The target is dihydroneopterin aldolase from Alphaproteobacteria.

Target sequence: MRDEGRSYQCLALRHLALEVRIGVNPAEKTAPQRVLVDVELMRGGGPFPAESLADCLDYDRVYRHLTESWPQRPHTELIEVLAEDLLAFCFEDPRVDACRVIITKPDIYGGRACPGIEVYRRRHG

Starting binder sequence: SDYTKWFLLFEEDGKNYKIVVYFDPDEGEEIGEPHLLPSIDPFSDDDELVKVYTKEENEELRKILQ

Co-folded model of the target and the binder:
């Protein structure tokens, strides 16, 4: 949780590079492009054992989804669709109370500019 | 609270910048002020103001991100 005054555990995957079919521009629709993915999984409430197995499993589950599934996706035009799909996947684990996802397209302007999206979502319900 | 932010990271004159574009549910689009980053780290909360974009520039950024 990003709310002030409560204890949180946060597990992060940073700078994961993937080849993904993404983008609205015609040039983007001809081939996959590299994206960088950052994910923060947040688990509130306590107490928790330090370095619990549950934290390790969340990391591996998300990592495998990104590395095994995303490169095989059919073309997605809108980057927020990728972000929402990742959020939905992370929330399938009931231990995840909030999730922050960042996806960037570092190569689309030859390295001079890197567009991206950041989504923060709390579990509803 | 929950949020969605589109952004552009870029380098100019040896400095790294971040520009954030918000969407206002009622007005369609809201423009944040550009920020100077101490580094290119998407998880960093440290930002500095750099540039105000025109409406046309924001529409172009939306096309890039959408």
């Amino acid at each position: 949780m990003r709310d002030e005054g409560r204890s949180y555990q946060c597990l992060a995957l940073r700078h994961l590079a993937l080849e993904v079919r993404i983008g609205v521009n015609p040039a983007e629709k001809t081939a996959p492009q590299r994206v960088l993915v950052d994910v923060e999984l947040m688990r509130g409430g306590g107490p928790f054992p330090a370095e619990s197995l549950a934290d390790c499993l969340d990391y591996d589950r998300v990592y495998r989804h990104l590395t095994e599934s995303w490169p095989q996706r059919p073309h997605t035009e809108l980057i927020e669709v990728l972000a929402e799909d990742l959020l939905a996947f992370c929330f399938e684990d009931p231990r995840v109370d909030a999730c922050r996802v960042i996806i960037t397209k570092p190569d689309i302007y030859g390295g001079r500019a890197c567009p991206g999206i950041e989504v923060y979502r709390r579990r509803h319900g | 609270s929950d949020y969605t932010k589109w952004f552009l990271l870029f380098e100019e004159d040896g400095k790294n910048y971040k520009i954030v574009v918000y969407f206002d549910p009622d007005e369609g689009e809201e423009i944040g002020e550009p920020h100077l980053l101490p580094s290119i780290d998407p998880f960093s909360d440290d930002d500095e103001l750099v540039k105000v974009y025109t409406k046309e520039e924001n529409e172009e950024l939306r096309k890039i991100l959408q």

All structures and outcomes here are computed predictions, not laboratory measurements.

## Variant 1

Q: Binder D2 touches target R121 and forms a salt bridge with R122, while binder Y3 and L9 pair their backbones with target Y120 and C114. Y3 also hydrogen-bonds to target E118. What does D2Y+Y3F+L9K do?

A: It is expected to hurt badly, and the parent sequence stays. The binder cannot be placed reliably. Losing D2's charge and Y3's hydroxyl may matter, but no single change can be blamed.

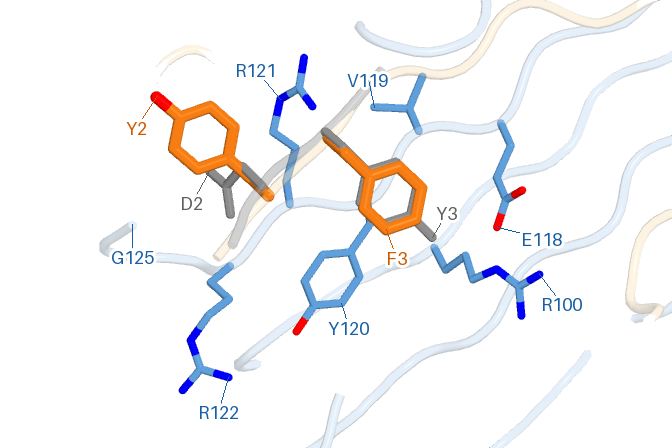
Binder changes D2Y+Y3F are shown near target E118, Y120 and R122, with old side chains gray, new ones orange and target residues blue. Only one of the repeated predictions is pictured each time, with dashes for its possible hydrogen bonds; the description keeps to bonds found in a majority of the models.

## Variant 2

Q: Binder E30, in the third strand, and N58, in the helix, have no stable target contacts. How does E30Y+N58T fare?

A: The predicted effect is positive, and this becomes the parent sequence. Neither new residue engages the target, and binder P42 leaves target I102, so the contacts do not explain the gain.

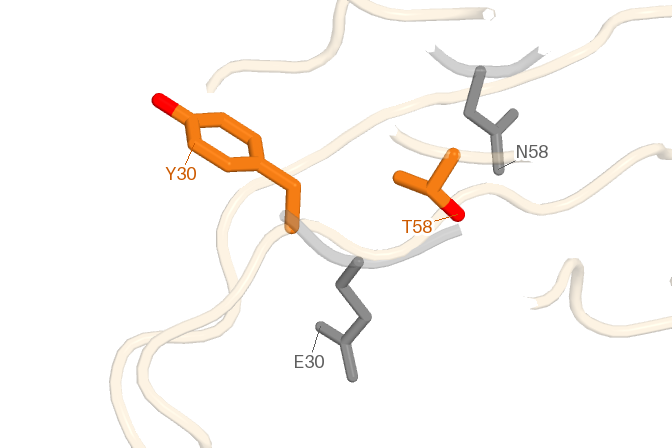
Binder changes E30Y+N58T appear with no target residue close enough to draw.

## Variant 3

Q: Binder L9 pairs its backbone with target C114, and terminal Q66 grazes target V24 and L78. What follows from L9P+Q66K?

A: It is predicted to diminish binding and is dropped. K66 rests against target V24, but the C114 bond disappears, and binder L8 and F10 lose target A113. Proline lacks a backbone NH, which probably disrupts the strand pairing.

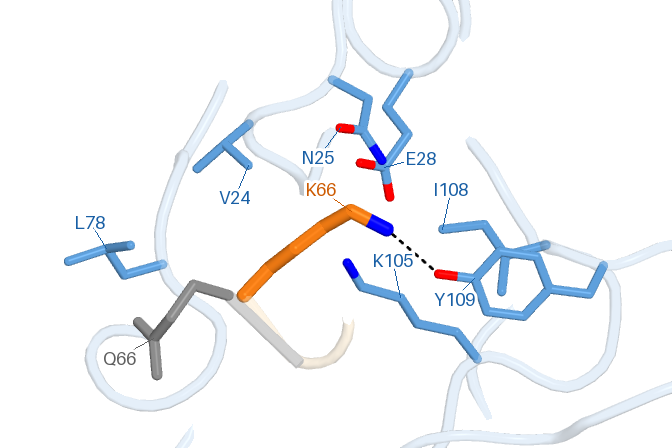
Binder change Q66K is shown near target V24 and L78.

## Variant 4

Q: In the binder's first strand, K5 pairs with the backbone of target E118, and L8 lies against target A113 and P115. What about K5M+L8Y?

A: The pair is expected to hurt and is not kept. M5 retains the backbone bond and packs against E118, but Y8 loses A113, and binder L65 loses P115. Tyrosine may be too bulky here, or lysine's charge may be missed beside acidic E118.

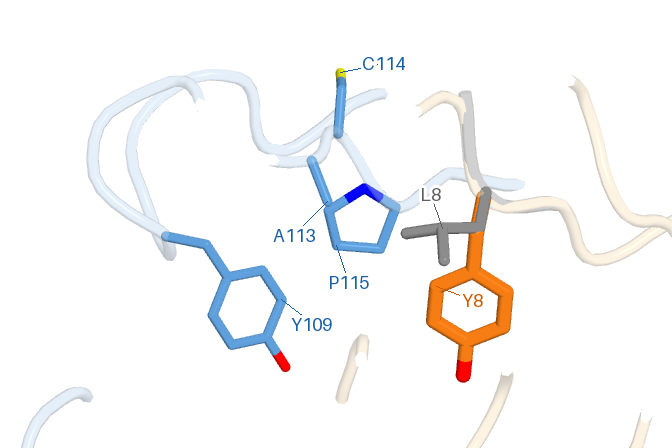
Binder change L8Y is shown beside target A113 and P115.

## Variant 5

Q: Binder N16, in the second strand, makes no lasting target contact. Does N16D matter?

A: Predicted binding is essentially unchanged, so the parent sequence stays. D16 also finds no partner, which may be why its charge is tolerated.

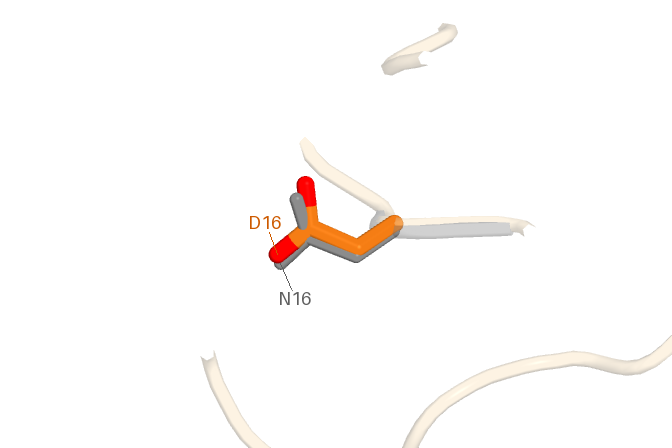
Binder change N16D appears without nearby target residues.

## Variant 6

Q: Binder Y3 contacts target E118 and Y120, K5 pairs with target E118, and L8 touches target A113 and P115. How does Y3N+K5D+L8Y fare?

A: The predicted effect is strongly negative, and the variant is discarded. No reliable binding arrangement emerges. Removing Y3's ring, placing an acid near E118 and enlarging L8 could each contribute.

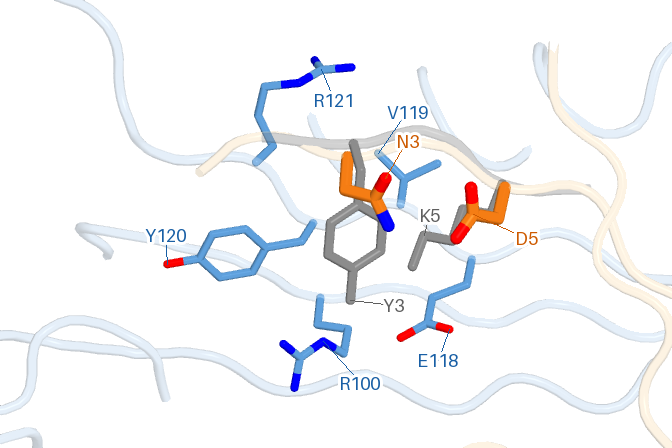
Binder changes Y3N+K5D are shown near target E118 and Y120.

## Variant 7

Q: Binder K5 meets target E118 through the backbone, and second-strand K18 forms a salt bridge with it. What does K5N+K18N do?

A: It is predicted to diminish binding sharply, so both lysines stay. N5 keeps the backbone bond, but N18 loses the bridge, and binder D2 loses a hydrogen bond to target H124. Positive charge near E118 seems useful, though the two changes are not separated.

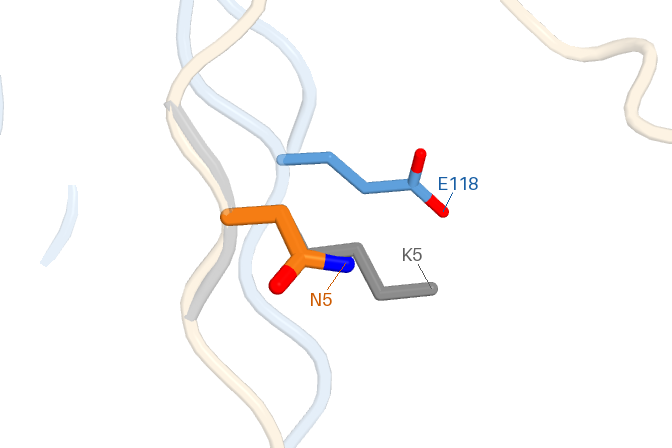
Binder change K5N is shown with target E118.

## Variant 8

Q: Binder E11 and P34, in strands, and I40, in a loop, all lack stable target contacts. What comes of E11K+P34L+I40L?

A: It is expected to help greatly and becomes the parent sequence. Of the new residues, only K11 even brushes the target, at R112. Binder F7 gains target P115, and binder L8 gains target C114, while some contacts vanish, including K18's salt bridge. The first strand may settle differently, but the cause is unclear.

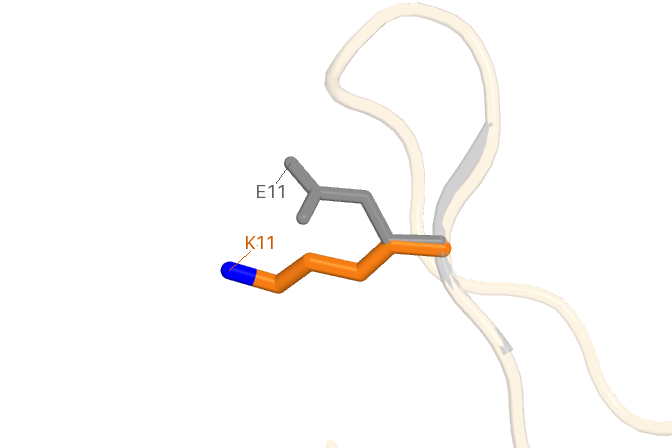
Binder change E11K appears with no target residue close enough to draw.

## Variant 9

Q: Binder P38 sits in a loop without a steady target partner. What is the effect of P38F?

A: It is predicted to boost binding and joins the parent sequence. F38 has no steady partner either, but binder F7 regains target T104, K18 recovers its bridge, and binder P42 meets target D38. Replacing proline may let the loop adjust, an indirect benefit.

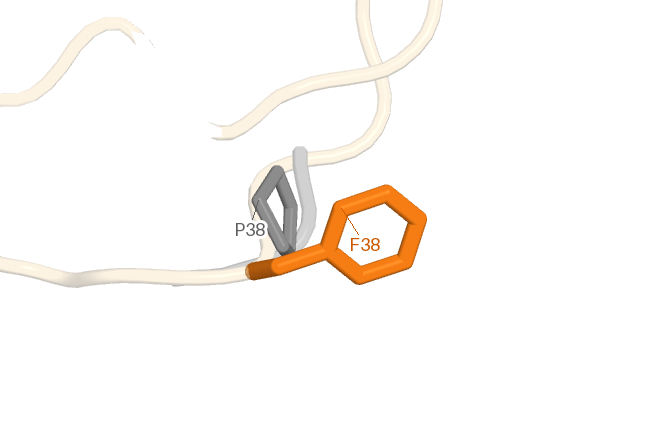
Binder change P38F appears without nearby target residues.

## Variant 10

Q: Binder D2 holds target R121 and R122, F7 covers target I102, T104 and P115 through E118, and F10 touches target A113. What about D2G+F7K+F10L?

A: This is expected to hurt greatly and is dropped. G2 and L10 make only glancing contacts. K7 keeps the backbone bond to target G116 and bridges to E118 in place of binder K18, but leaves I102, T104 and P115. The new charge pair apparently cannot offset the lost aromatic packing and D2 interactions.

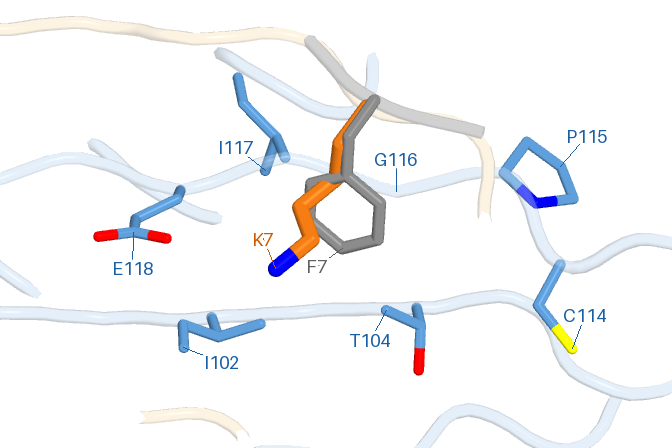
Binder change F7K is shown with target I102, T104, G116 and E118.

## Variant 11

Q: Binder L9 contacts target C114 only through the backbone. How does L9N fare?

A: The predicted effect is about neutral, and L9 stays. N9 makes the same bond, suggesting that the backbone matters more here than the side chain.

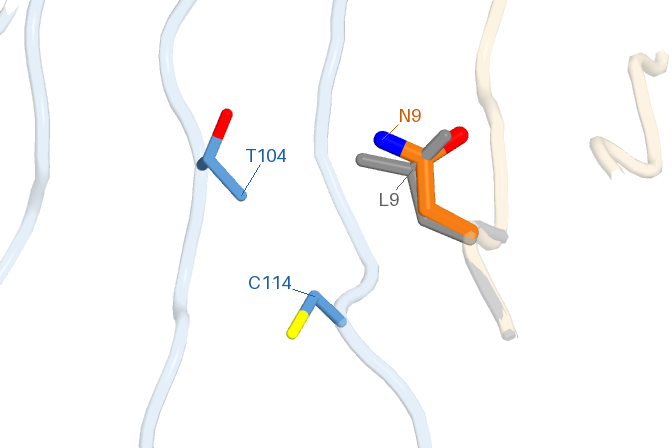
Binder change L9N is shown near target T104 and C114.

## Variant 12

Q: Binder Y30 has no stable target contact. What happens when Y30E restores the starting residue?

A: The predicted effect is strongly negative, so Y30 remains. E30 has no steady partner either. Binder F43 gains target H15, but binder T4, F7 and K18 lose target V119, P115 and E118, respectively. Tyrosine may support the fold that presents these residues, and probably contributes to variant 2's gain.

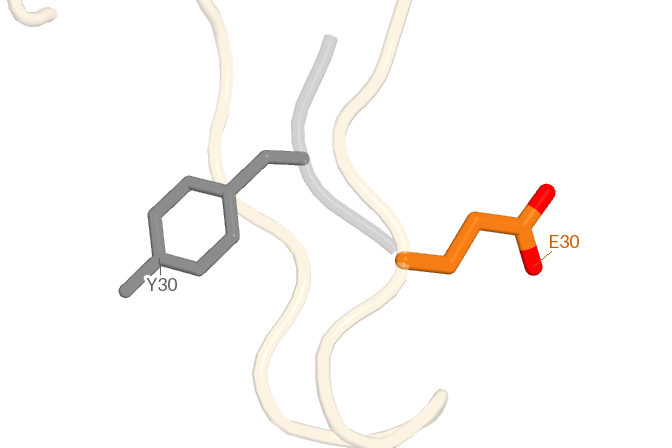
Binder change Y30E is shown with the old binder laid onto the new pose and no target residue nearby.

## Variant 13

Q: Binder L8 lies against target A113, C114 and P115, and binder loop residue D41 forms a salt bridge with target R14. What does L8P+D41N do?

A: It is predicted to diminish binding severely and is set aside. The complex is too uncertain to read contacts from. Proline may distort the pairing strand, while asparagine removes the bridging charge.

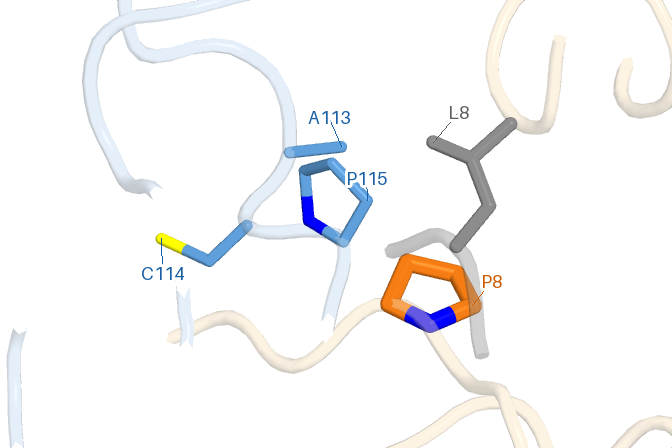
Binder change L8P is shown beside target A113, C114 and P115.

## Variant 14

Q: Binder F7 covers the patch around target I102 and G116, L9 pairs with target C114, and D41 bridges to target R14. How does F7N+L9I+D41N fare?

A: It is expected to hurt, and the parent sequence stands. Backbone pairing survives, but N7 touches only G116, and N41 just grazes R14. Binder K18 and F43 also lose contacts. Lost ring packing and charge pairing are plausible causes. D41N is shared with variant 13, hinting that L8P drives the larger drop there.

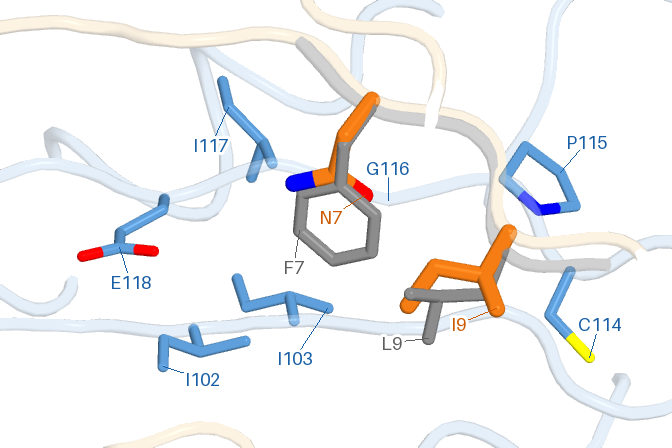
Binder changes F7N+L9I are shown with target I102, C114 and G116.

## Variant 15

Q: Binder D2 rests against target R121 and engages both the backbone and the charge of target R122. What about D2E?

A: Little difference is predicted, so D2 stays. E2 keeps the packing and the bond to R122's backbone, but trades the salt bridge for a hydrogen bond to target H124. This loop position seems to accommodate either acid.

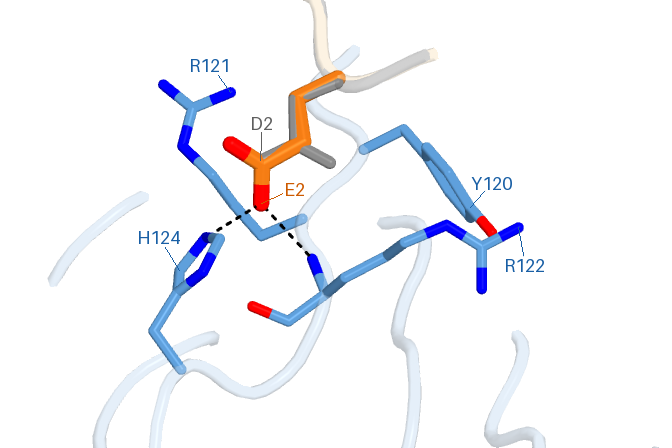
Binder change D2E is shown near target R121, R122 and H124.

## Variant 16

Q: Binder loop residue F43 nestles among target R14, D38, V39, E40, R100 and I102, with a backbone hydrogen bond to R100. What does F43I do?

A: The predicted effect is negative, and F43 is retained. I43 reaches only R14, and binder K18 loses its bridge. A smaller, branched side chain probably cannot span the surface that the flat ring covers.

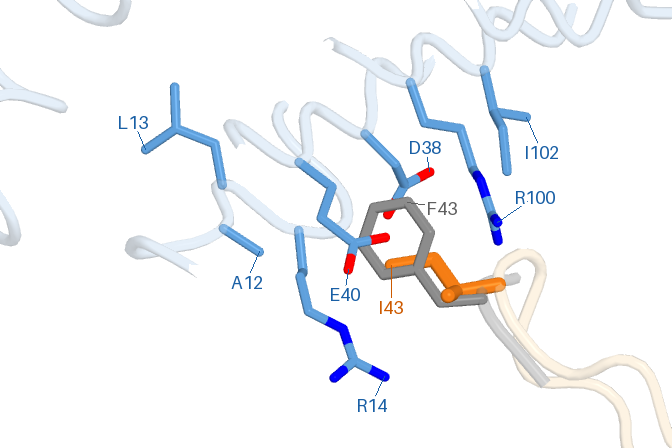
Binder change F43I is shown among target R14, D38, E40, R100 and I102.

## What the predictions favor

The best design is variant 9, which carries E11K+E30Y+P34L+P38F+I40L+N58T and is predicted to bind far better than the start, with a confidently modelled interface.

Final sequence: SDYTKWFLLFKEDGKNYKIVVYFDPDEGEYIGELHLLFSLDPFSDDDELVKVYTKEETEELRKILQ

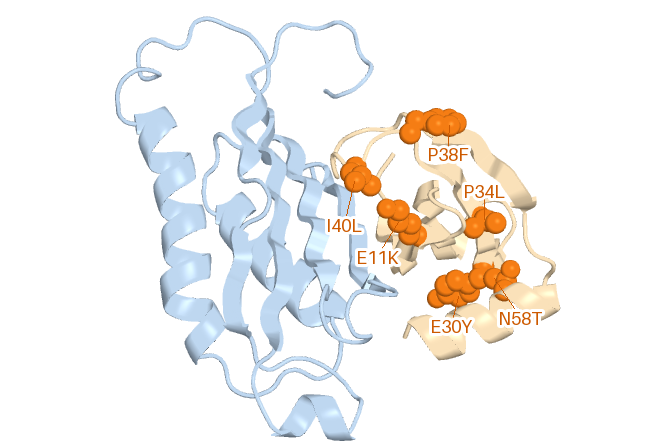
The final complex shows the target in pale blue, the binder in pale orange and side chains that differ from the start as orange spheres.

The predictions favor a binder strand whose positions 3, 5, 7 and 9 pair with the backbones of target Y120, E118, G116 and C114. Position 9 accepts leucine or asparagine. Aromatic rings at binder positions 3, 7 and 43, with leucine at 8, supply much of the packing, though only F43 is tested alone.

Complementary charges also appear favored: an acid at binder position 2 near target R122, binder D41 opposite target R14, and binder K5 and K18 near target E118. The gains all come from positions with little or no direct contact, so supporting residues such as binder Y30 and F38 are worth keeping.

The predictions argue against proline in the pairing strand, smaller or polar replacements for the interface rings, and removing the positive charge around target E118.